A tryptophan sits on a loop of this target, a cohesin domain-containing protein from Teredinibacter, offering a broad ring for packing and an NH for hydrogen bonding. The strands nearby carry a second tryptophan, a leucine and several aspartates. Here we compare variants of an 84-residue minibinder against that surface. All structures and binding outcomes are computer predictions, with nothing measured at the bench.

The target: MKKIHVIQLVSALLLAAHLTSANAITIDILPTEQTVLLGDQVGVDIWVSDLGDNFALGDFDFDLAFDSSIISFDSVSFGSGLGESWQDYSATDGLLNLNELSWETAGSLLTNQAMNFSLATILFNTEAIGSTQVSFSTVWALGDQWGNPFDFTTSDGTINVIGGVNPVPLPGSLPLMLSGLIAAGFVRYKKQLLSRFK

The starting binder: MSLEEAREDIRRQLAEGYAEATGEPAESILTLSNEALEQLLARFKHLVEGRSGLSIESVKEDDNPEMRALAEGYSQLMAALAAQ

The predicted pose of the binder on its target:
């Protein structure tokens, strides 16, 4: 392929990327509402739906917000729907970022990925009696197998914490995975990648 | 630098970055086909643009020097791809 055709091909791929992801998908926090006892753990599932026959999820990056006086982040387990991938998260009080970047081919994603599947399961500890949403505060990216943005809608979840024992205080509950360290690592990684093309 | 040399350097950089970040080797990155590598980079570009809130072209004129460096690196990637 001649040099000019490579530039036009890459430009056409980027333009096609902006034009071809018209499929609206949904991302839901499930169950939509649940009630648990103070002292129990509680989990939510992040569920993607409506991908359709011609699209697969290739990358995502979003923030979930919750009331950290009611619940606290414990752990996350990513689904396998993006295949071979880089998965990462960061948690601070009341904010959880999840991101994943597939390195499967588009053909492999289309062949193997379900049209509806779990992106992740998140466990929280209950901290106090009360009610909190788990909500999508920011969706930074939600891309198809080519890195094209999806149109999307979201649904939040609600967690109601009712009578139980008082929780043990969580001294040092601040996770060592500070969003700044994870964000700096991600930014450094991006800088390393981009500088190799100078 | 030839396109193939640039691709090999990218594979090594990604694998090293992944291993440094996770503590696990990423041999599957080292063996990515050219097709898979290009698709990975397209997804990576999408993640970067999502975080910056700008297209790569607009980021070149941003007041933030790190965002300008990001946009310049991407332009150099496109130039290396075009050099083949």
């Amino acid at each position: 392929m001649k040099k000019i055709h490579v530039i036009q091909l890459v430009s056409a791929l980027l333009l096609a990327a902006h034009l071809t992801s018209a499929n609206a998908i949904t991302i839901d926090i499930l169950p939509t509402e649940q009630t648990v006892l103070l002292g129990d753990q509680v989990g939510v599932d992040i569920w993607v739906s409506d991908l359709g026959d011609n699209f697969a999820l290739g990358d995502f990056d979003f923030d979930l917000a919750f009331d950290s006086s009611i619940i606290s982040f414990d752990s996350v387990s990513f689904g396998s729907g993006l295949g071979e991938s880089w998965q990462d998260y960061s948690a601070t009080d009341g904010l959880l970022n999840l991101n994943e970047l597939s390195w499967e081919t588009a053909g492999s994603l289309l062949t193997n990925q379900a049209m509806n599947f779990s992106l992740a399961t998140i466990l929280f500890n209950t901290e106090a009696i009360g009610s909190t949403q788990v909500s999508f505060s920011t969706v930074w990216a939600l891309g198809d197998q080519w890195g094209n943005p999806f149109d999307f809608t979201t649904s939040d979840g609600t967690i109601n914490v009712i009578g139980g024992v008082n929780p043990v205080p969580l001294p040092g509950s601040l996770p060592l995975m500070l969003s700044g360290l994870i964000a700096a690592g991600f930014v450094r990684y991006k800088k390393q990648l981009l500088s190799r093309f100078k | 630098m030839s396109l193939e040399e640039a691709r090999e350097d990218i594979r090594r950089q990604l694998a090293e970055g992944y291993a440094e970040a996770t503590g696990e080797p990423a041999e599957s990155i080292l063996t990515l086909s050219n097709e898979a590598l290009e698709q990975l980079l397209a997804r990576f570009k999408h993640l970067v643009e999502g975080r910056s809130g700008l297209s790569i072209e607009s980021v070149k004129e941003d007041d933030n020097p790190e965002m300008r460096a990001l946009a310049e690196g991407y332009s150099q990637l496109m130039a290396a791809l075009a050099a083949q």

Each variant is built on the best design so far, which we call the template, and compared with it.

## Variant 1: L47S + E66K + Y74T

What L47S + E66K + Y74T does to predicted binding is weaken it sharply. In the template, L47 on binder helix 3 rests against target D59 and L101. On helix 5, E66 touches target K191 and Y74 has no steady partner. The variant cannot be placed reliably, so its contacts are unknown. Serine may leave a gap where leucine sits, but the mutations cannot be judged separately.

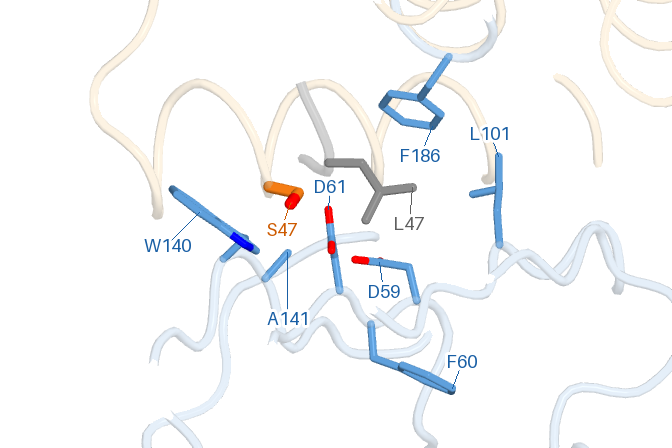
L47S laid onto the template's pose, with the old side chain gray, the new one orange, and target residues including D59 and L101 blue. Here and below, any dashes link polar atoms that lie close in one sampled model; only those that persist from model to model count as bonds in the text.

## Variant 2: L47H

The binder is changed by L47H alone, and what follows for predicted binding is severe impairment. Histidine still touches target D59 and L101, and even adds a hydrogen bond to D59. But the binder shifts, separating its Y18, S28 and I29 from target W86, E84 and W103 respectively. A rigid, polar ring seems to fit poorly here, at a cost to contacts elsewhere.

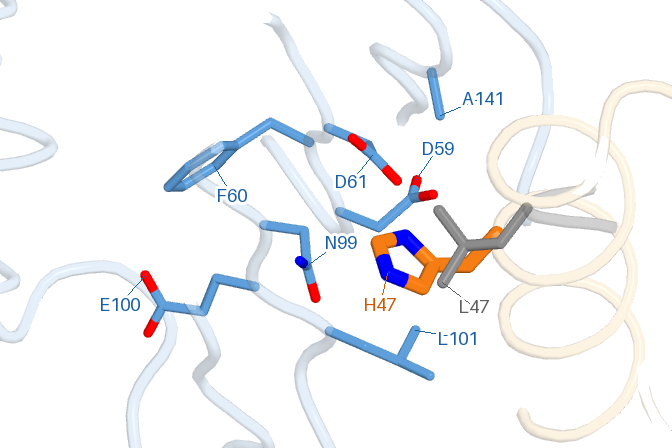
L47H among target D59, D61 and L101.

## Variant 3: D9Q + H46K + L47Y

Computed against the template, D9Q + H46K + L47Y comes out negative for binding. On helix 3, K46 trades histidine's hydrogen bond to target D59 for one to N148, and leaves A141 and L142. Binder Y47 moves from target D59 and L101 to A141 and D61, hydrogen bonding to the latter. On helix 1, Q9 loses only a glancing touch on target R196. The new polar contacts apparently fail to repay the lost packing.

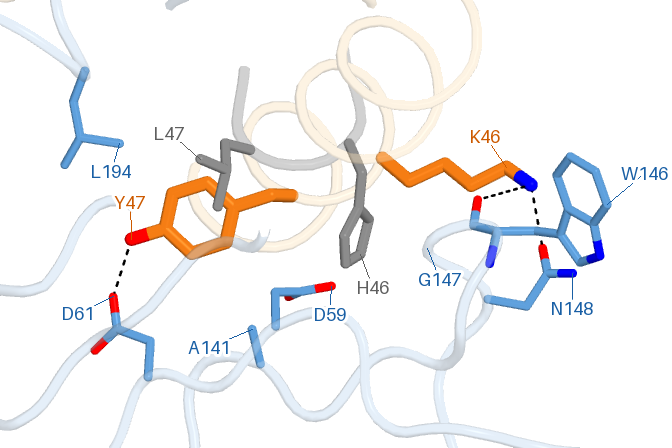
H46K + L47Y near target D59, D61 and N148, with the template laid onto the new pose.

## Variant 4: Y18E + L47E + L81F

In terms of predicted binding, Y18E + L47E + L81F is a step backward. Y18 on helix 1 lies against both target tryptophans, W86 and W103, whereas glutamate offers just a hydrogen bond to W86. Binder E47 forms a salt bridge with target K190 but sits close to the negative D61. Position 81 stays off the interface. Charge repulsion and lost aromatic packing are both plausible costs.

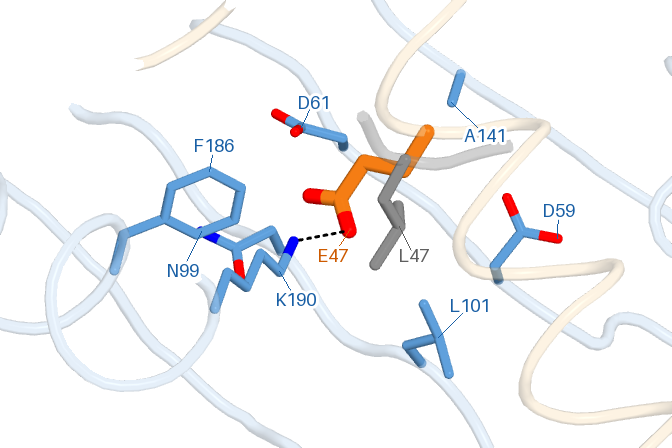
L47E with target D59, D61 and K190.

## Variant 5: H46N + A82E + Q84E

Consider H46N + A82E + Q84E, which tends to leave predicted binding alone. Although the pose moves, N46 keeps the hydrogen bond to target D59 and the contact with G147, giving up A141 and L142. The other two positions, at the binder's C-terminal end, have no steady partner before or after. An amide seems an adequate substitute for histidine, but the template stays.

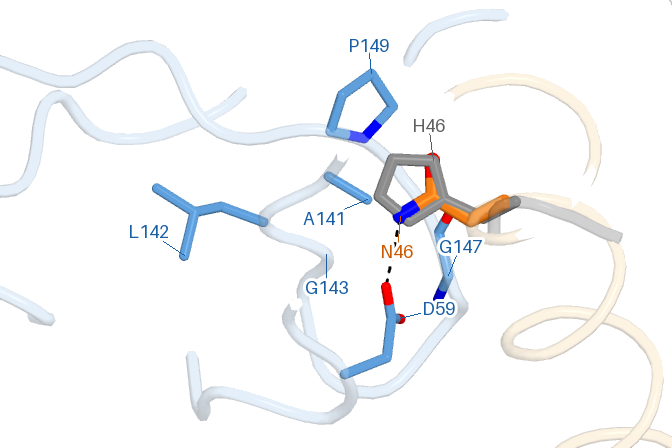
H46N beside target D59, A141 and G147.

## Variant 6: L32D + Q39Y + L77E

Binding is modelled for L32D + Q39Y + L77E, and the combination hurts it. Binder loop residue 32 loses its contact with target W103. On helix 3, Y39 hydrogen bonds to the backbone of target W103, where glutamine bonds to that of A106, and the binder repositions. Residue 77 stays clear of the target. Aspartate is probably a poor partner for a tryptophan ring, though the bulky tyrosine may also contribute.

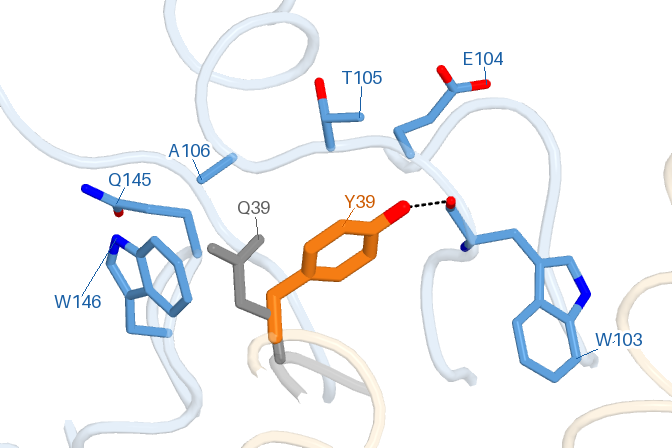
Q39Y with target W103, A106 and W146.

## Variant 7: L40V + R51T + L77A

The expected effect of L40V + R51T + L77A is to weaken binding greatly. L40 on helix 3 spans target L101 and W103, while valine reaches only W103. Binder loop residue R51 forms a salt bridge with target D61 and leans on W140, while threonine manages only a hydrogen bond to D61. With position 77 still out of contact, shorter reach at 40 and 51 is a likely explanation.

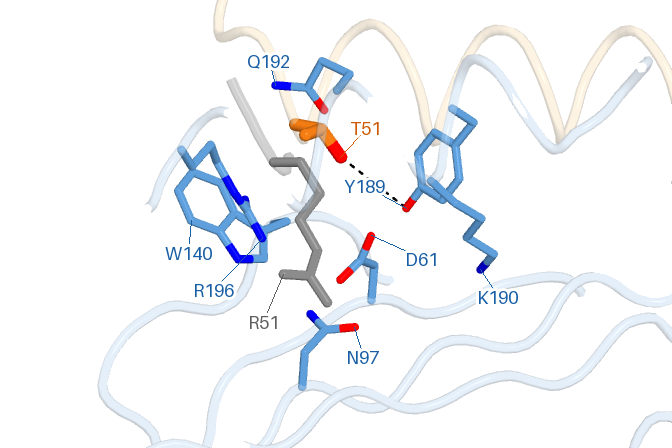
R51T near target D61 and W140.

## Variant 8: F44H + K45L + L77S

The binder takes on F44H + K45L + L77S, and a large loss in predicted binding follows. On helix 3, H44 retains phenylalanine's contact with target L101, and L45 finds new partners in target L14 and A16. Position 77 has none either way. The pose changes, and binder Y18 leaves both tryptophans. Polarity beside target L101 may be unfavorable, or the new leucine may draw the binder out of place.

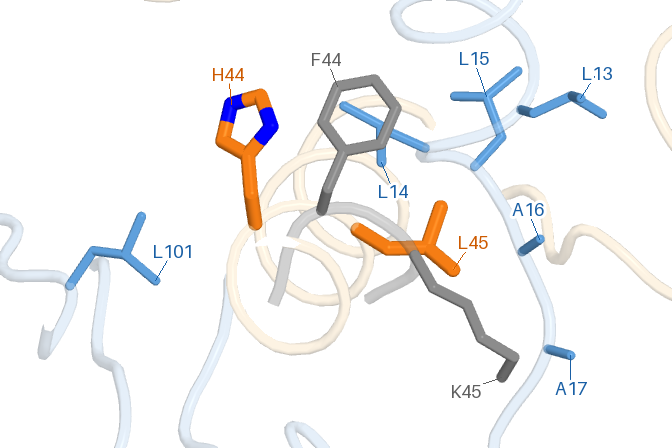
F44H + K45L with target L14, A16 and L101, the template laid onto the new pose.

## Variant 9: I29L

Computed against the template, I29L is positive for binding. This helix 2 residue lies against target W103 both before and after, with a shift in pose, so the contacts alone do not explain the gain. Leucine branches farther from the backbone and generally suits helices better, which may help. I29L joins the template.

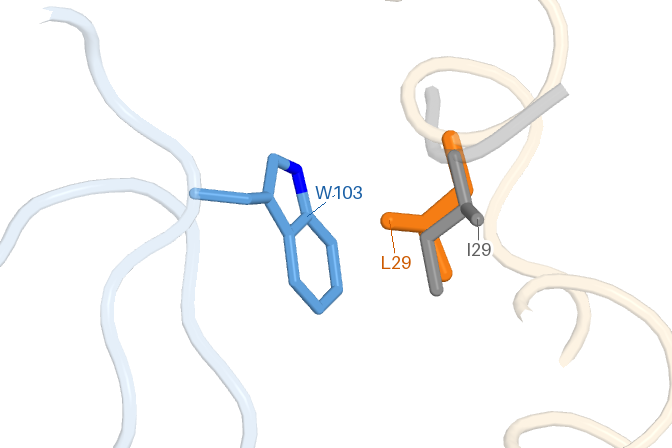
I29L beside target W103.

## Variant 10: L32P + L47R + L81N

For predicted binding, L32P + L47R + L81N is a long step backward. P32 drops the contact with target W103. Binder R47 leaves target D59 and L101 for a salt bridge with D61 and a hydrogen bond to N99, while position 81 remains unengaged. As the binder moves, Y18 also loses target W86. Complementary charge seems insufficient to offset the disrupted packing.

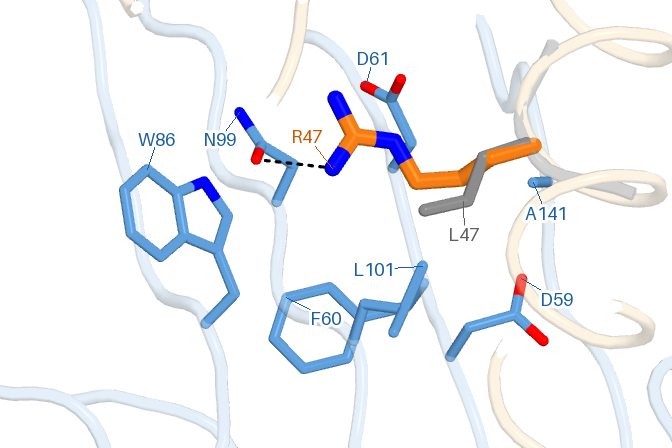
L47R with target D61, N99 and L101.

## Variant 11: R43F

Consider R43F, which worsens predicted binding drastically. From helix 3, R43 rests on target G58, D59 and L101 and hydrogen bonds to the backbone of S102, E104 and Q145. With phenylalanine, no dependable pose emerges. Its ring cannot donate those hydrogen bonds, which suggests that arginine's network anchors the binder.

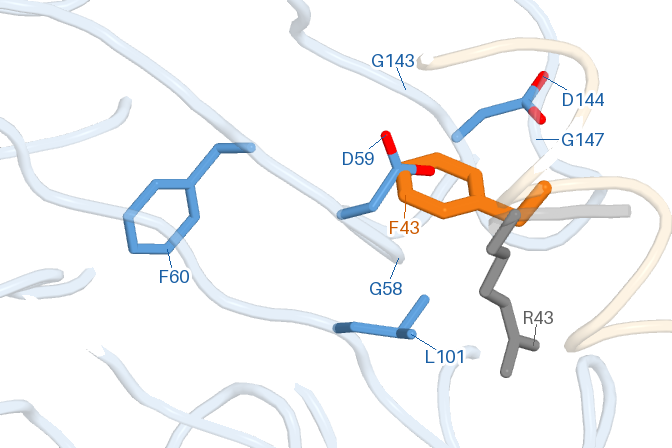
R43F laid onto the template's pose near target G58, D59 and L101.

## Variant 12: Y18T + E35L + K45Q

Binding is modelled for Y18T + E35L + K45Q, which hurts it badly. Where tyrosine meets both target tryptophans, T18 only grazes W86. The two helix 3 mutations remove faint contacts with target T105 and L14. The binder also shifts, and its S28 loses hydrogen bonds to target E84 and W103. The missing aromatic ring is the likeliest cause, though it is not tested alone.

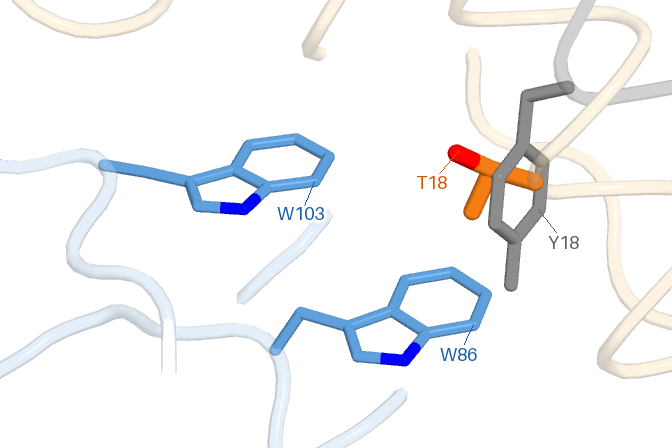
Y18T with target W86 and W103, the template laid onto the new pose.

## Variant 13: A21G + L40I + E57D

What A21G + L40I + E57D does to computed binding is weaken it. On helix 1, G21 loses alanine's contact with target W86 and merely brushes L176. Binder I40, like valine earlier, keeps target W103 but loses L101, hinting that branching near the backbone is a poor shape here. Glycine may also loosen its helix. Position 57 on helix 4 stays away from the target.

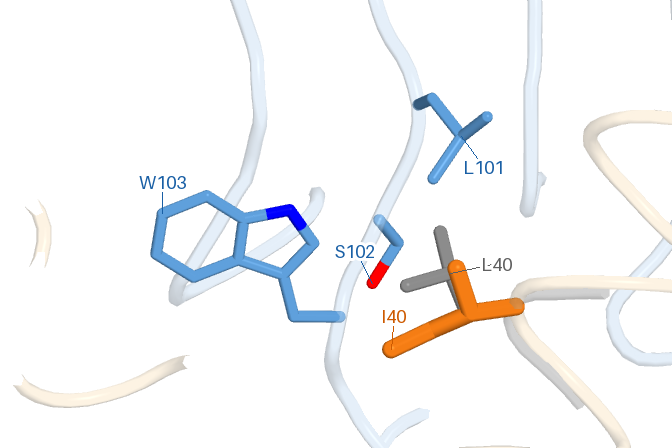
L40I with target L101 and W103, the template laid onto the new pose.

## Variant 14: Q39H

The binder is changed by Q39H, with essentially no net effect on predicted binding. Histidine preserves the hydrogen bond to the backbone of target A106 and the packing against A106 and W146, and adds a contact with T105. Unlike tyrosine, it appears able to do glutamine's job. The template keeps Q39.

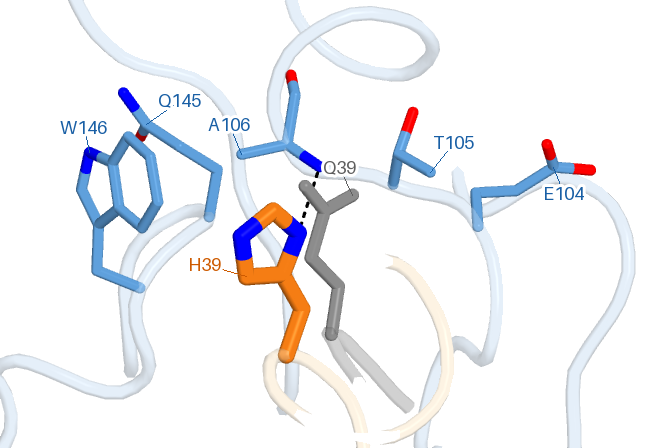
Q39H beside target T105, A106 and W146.

## Variant 15: G17H + L29K + R43I

Computed against the template, G17H + L29K + R43I is strongly negative for binding. No reliable pose results, leaving only the old contacts as clues. H17 adds bulk where helix 1 skims target W86, K29 brings charge to a contact with target W103, and I43 cannot make arginine's hydrogen bonds. Given R43F, losing the arginine could be enough.

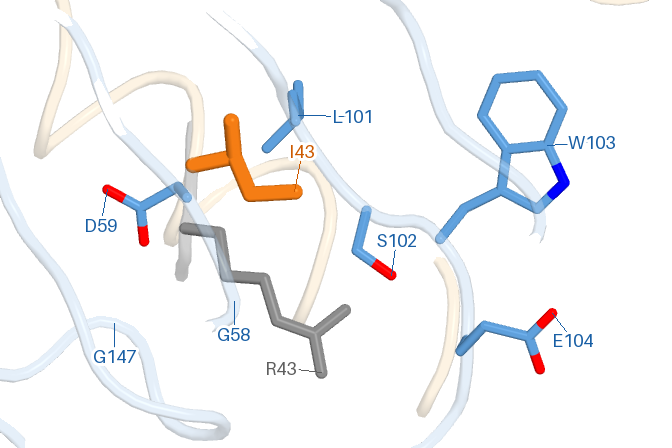
R43I laid onto the template's pose near target D59, S102 and E104.

## Variant 16: Y18V + L40Y + I56N

In terms of predicted binding, Y18V + L40Y + I56N falls far behind the template. V18 reaches neither target tryptophan, Y40 retains target L101 and W103, and position 56 remains out of contact. In the altered pose, binder S28 again loses its hydrogen bonds. The resemblance to the Y18T variant points toward position 18, although crowding at 40 is also possible.

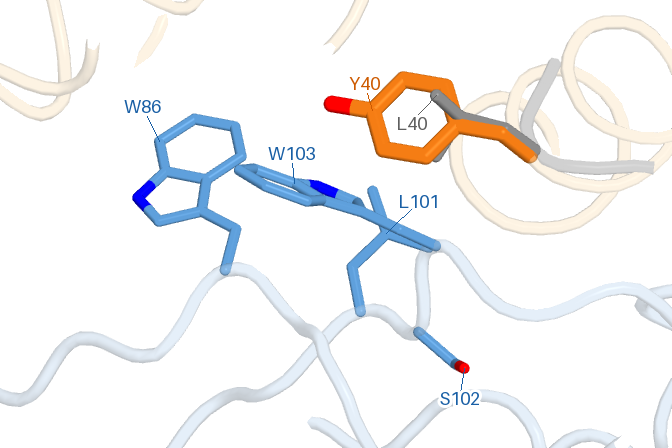
L40Y among target W86, L101 and W103.

## Variant 17: L32I + L47M + E66F

Consider L32I + L47M + E66F, which improves predicted binding greatly. I32 keeps the contact with target W103. Binder M47 holds target D59 and L101 and extends to D61 and N99, plausibly because it is flexible and nonpolar.

On helix 5, F66 settles against target W86, where the template's glutamate has no steady partner. The pose adjusts, and binder T22, N64 and M67 also meet W86, while R43 and H46 lose some packing. Better burial of that tryptophan may explain much of the gain, but no mutation is isolated. All three enter the template.

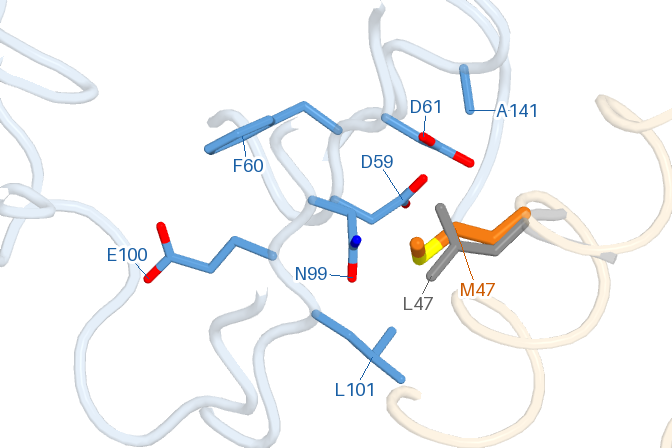
L47M with target D59, D61, N99 and L101.

## Variant 18: A36T

Binding is modelled for A36T, which neither helps nor hurts appreciably. On helix 3, threonine keeps alanine's contact with target T105 and adds W103. Binder R43 regains target L101, but I32, E35 and M47 lose target W103, T105 and D61 respectively. The exchanges appear to cancel, and A36 stays.

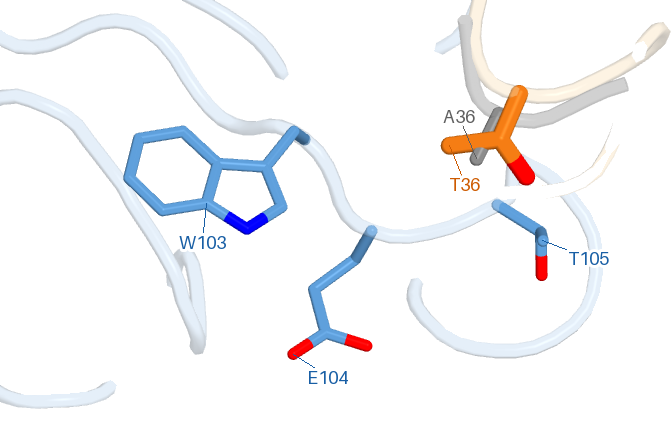
A36T beside target W103 and T105.

## What this target wants

The best design overall is variant 17, which carries I29L + L32I + L47M + E66F and is predicted to bind far better than the start.

Its sequence: MSLEEAREDIRRQLAEGYAEATGEPAESLLTISNEALEQLLARFKHMVEGRSGLSIESVKEDDNPFMRALAEGYSQLMAALAAQ

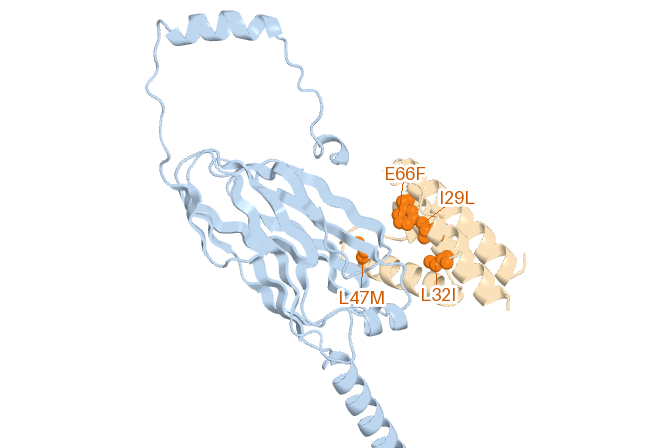
The final complex, with the target pale blue, the binder pale orange, and side chains that differ from the start as orange spheres.

The predictions favor a helix 3 that combines polar anchors with nonpolar packing. Arginine at binder position 43 bonds to the target backbone, while L40, F44 and M47 gather around target L101. Position 39 accepts glutamine or histidine for bonding to target A106, and position 46 accepts histidine or asparagine for target D59. Just past the helix, binder R51 pairs with target D61.

They also favor covering both target tryptophans. An aromatic Y18 on the binder bridges the two, with L29, I32 and L40 against target W103, and A21, F66 and their neighbors against target W86. Binder S28 adds hydrogen bonds to target E84 and W103.

The clearest things to avoid are phenylalanine in place of R43 and histidine at 47, each tested alone. Combined mutations also argue against removing the ring at 18, shortening 51, placing valine or isoleucine at 40, or putting other polar or charged residues at 47. Even with target aspartates close by, the predictions favor a flexible, nonpolar side chain at that position.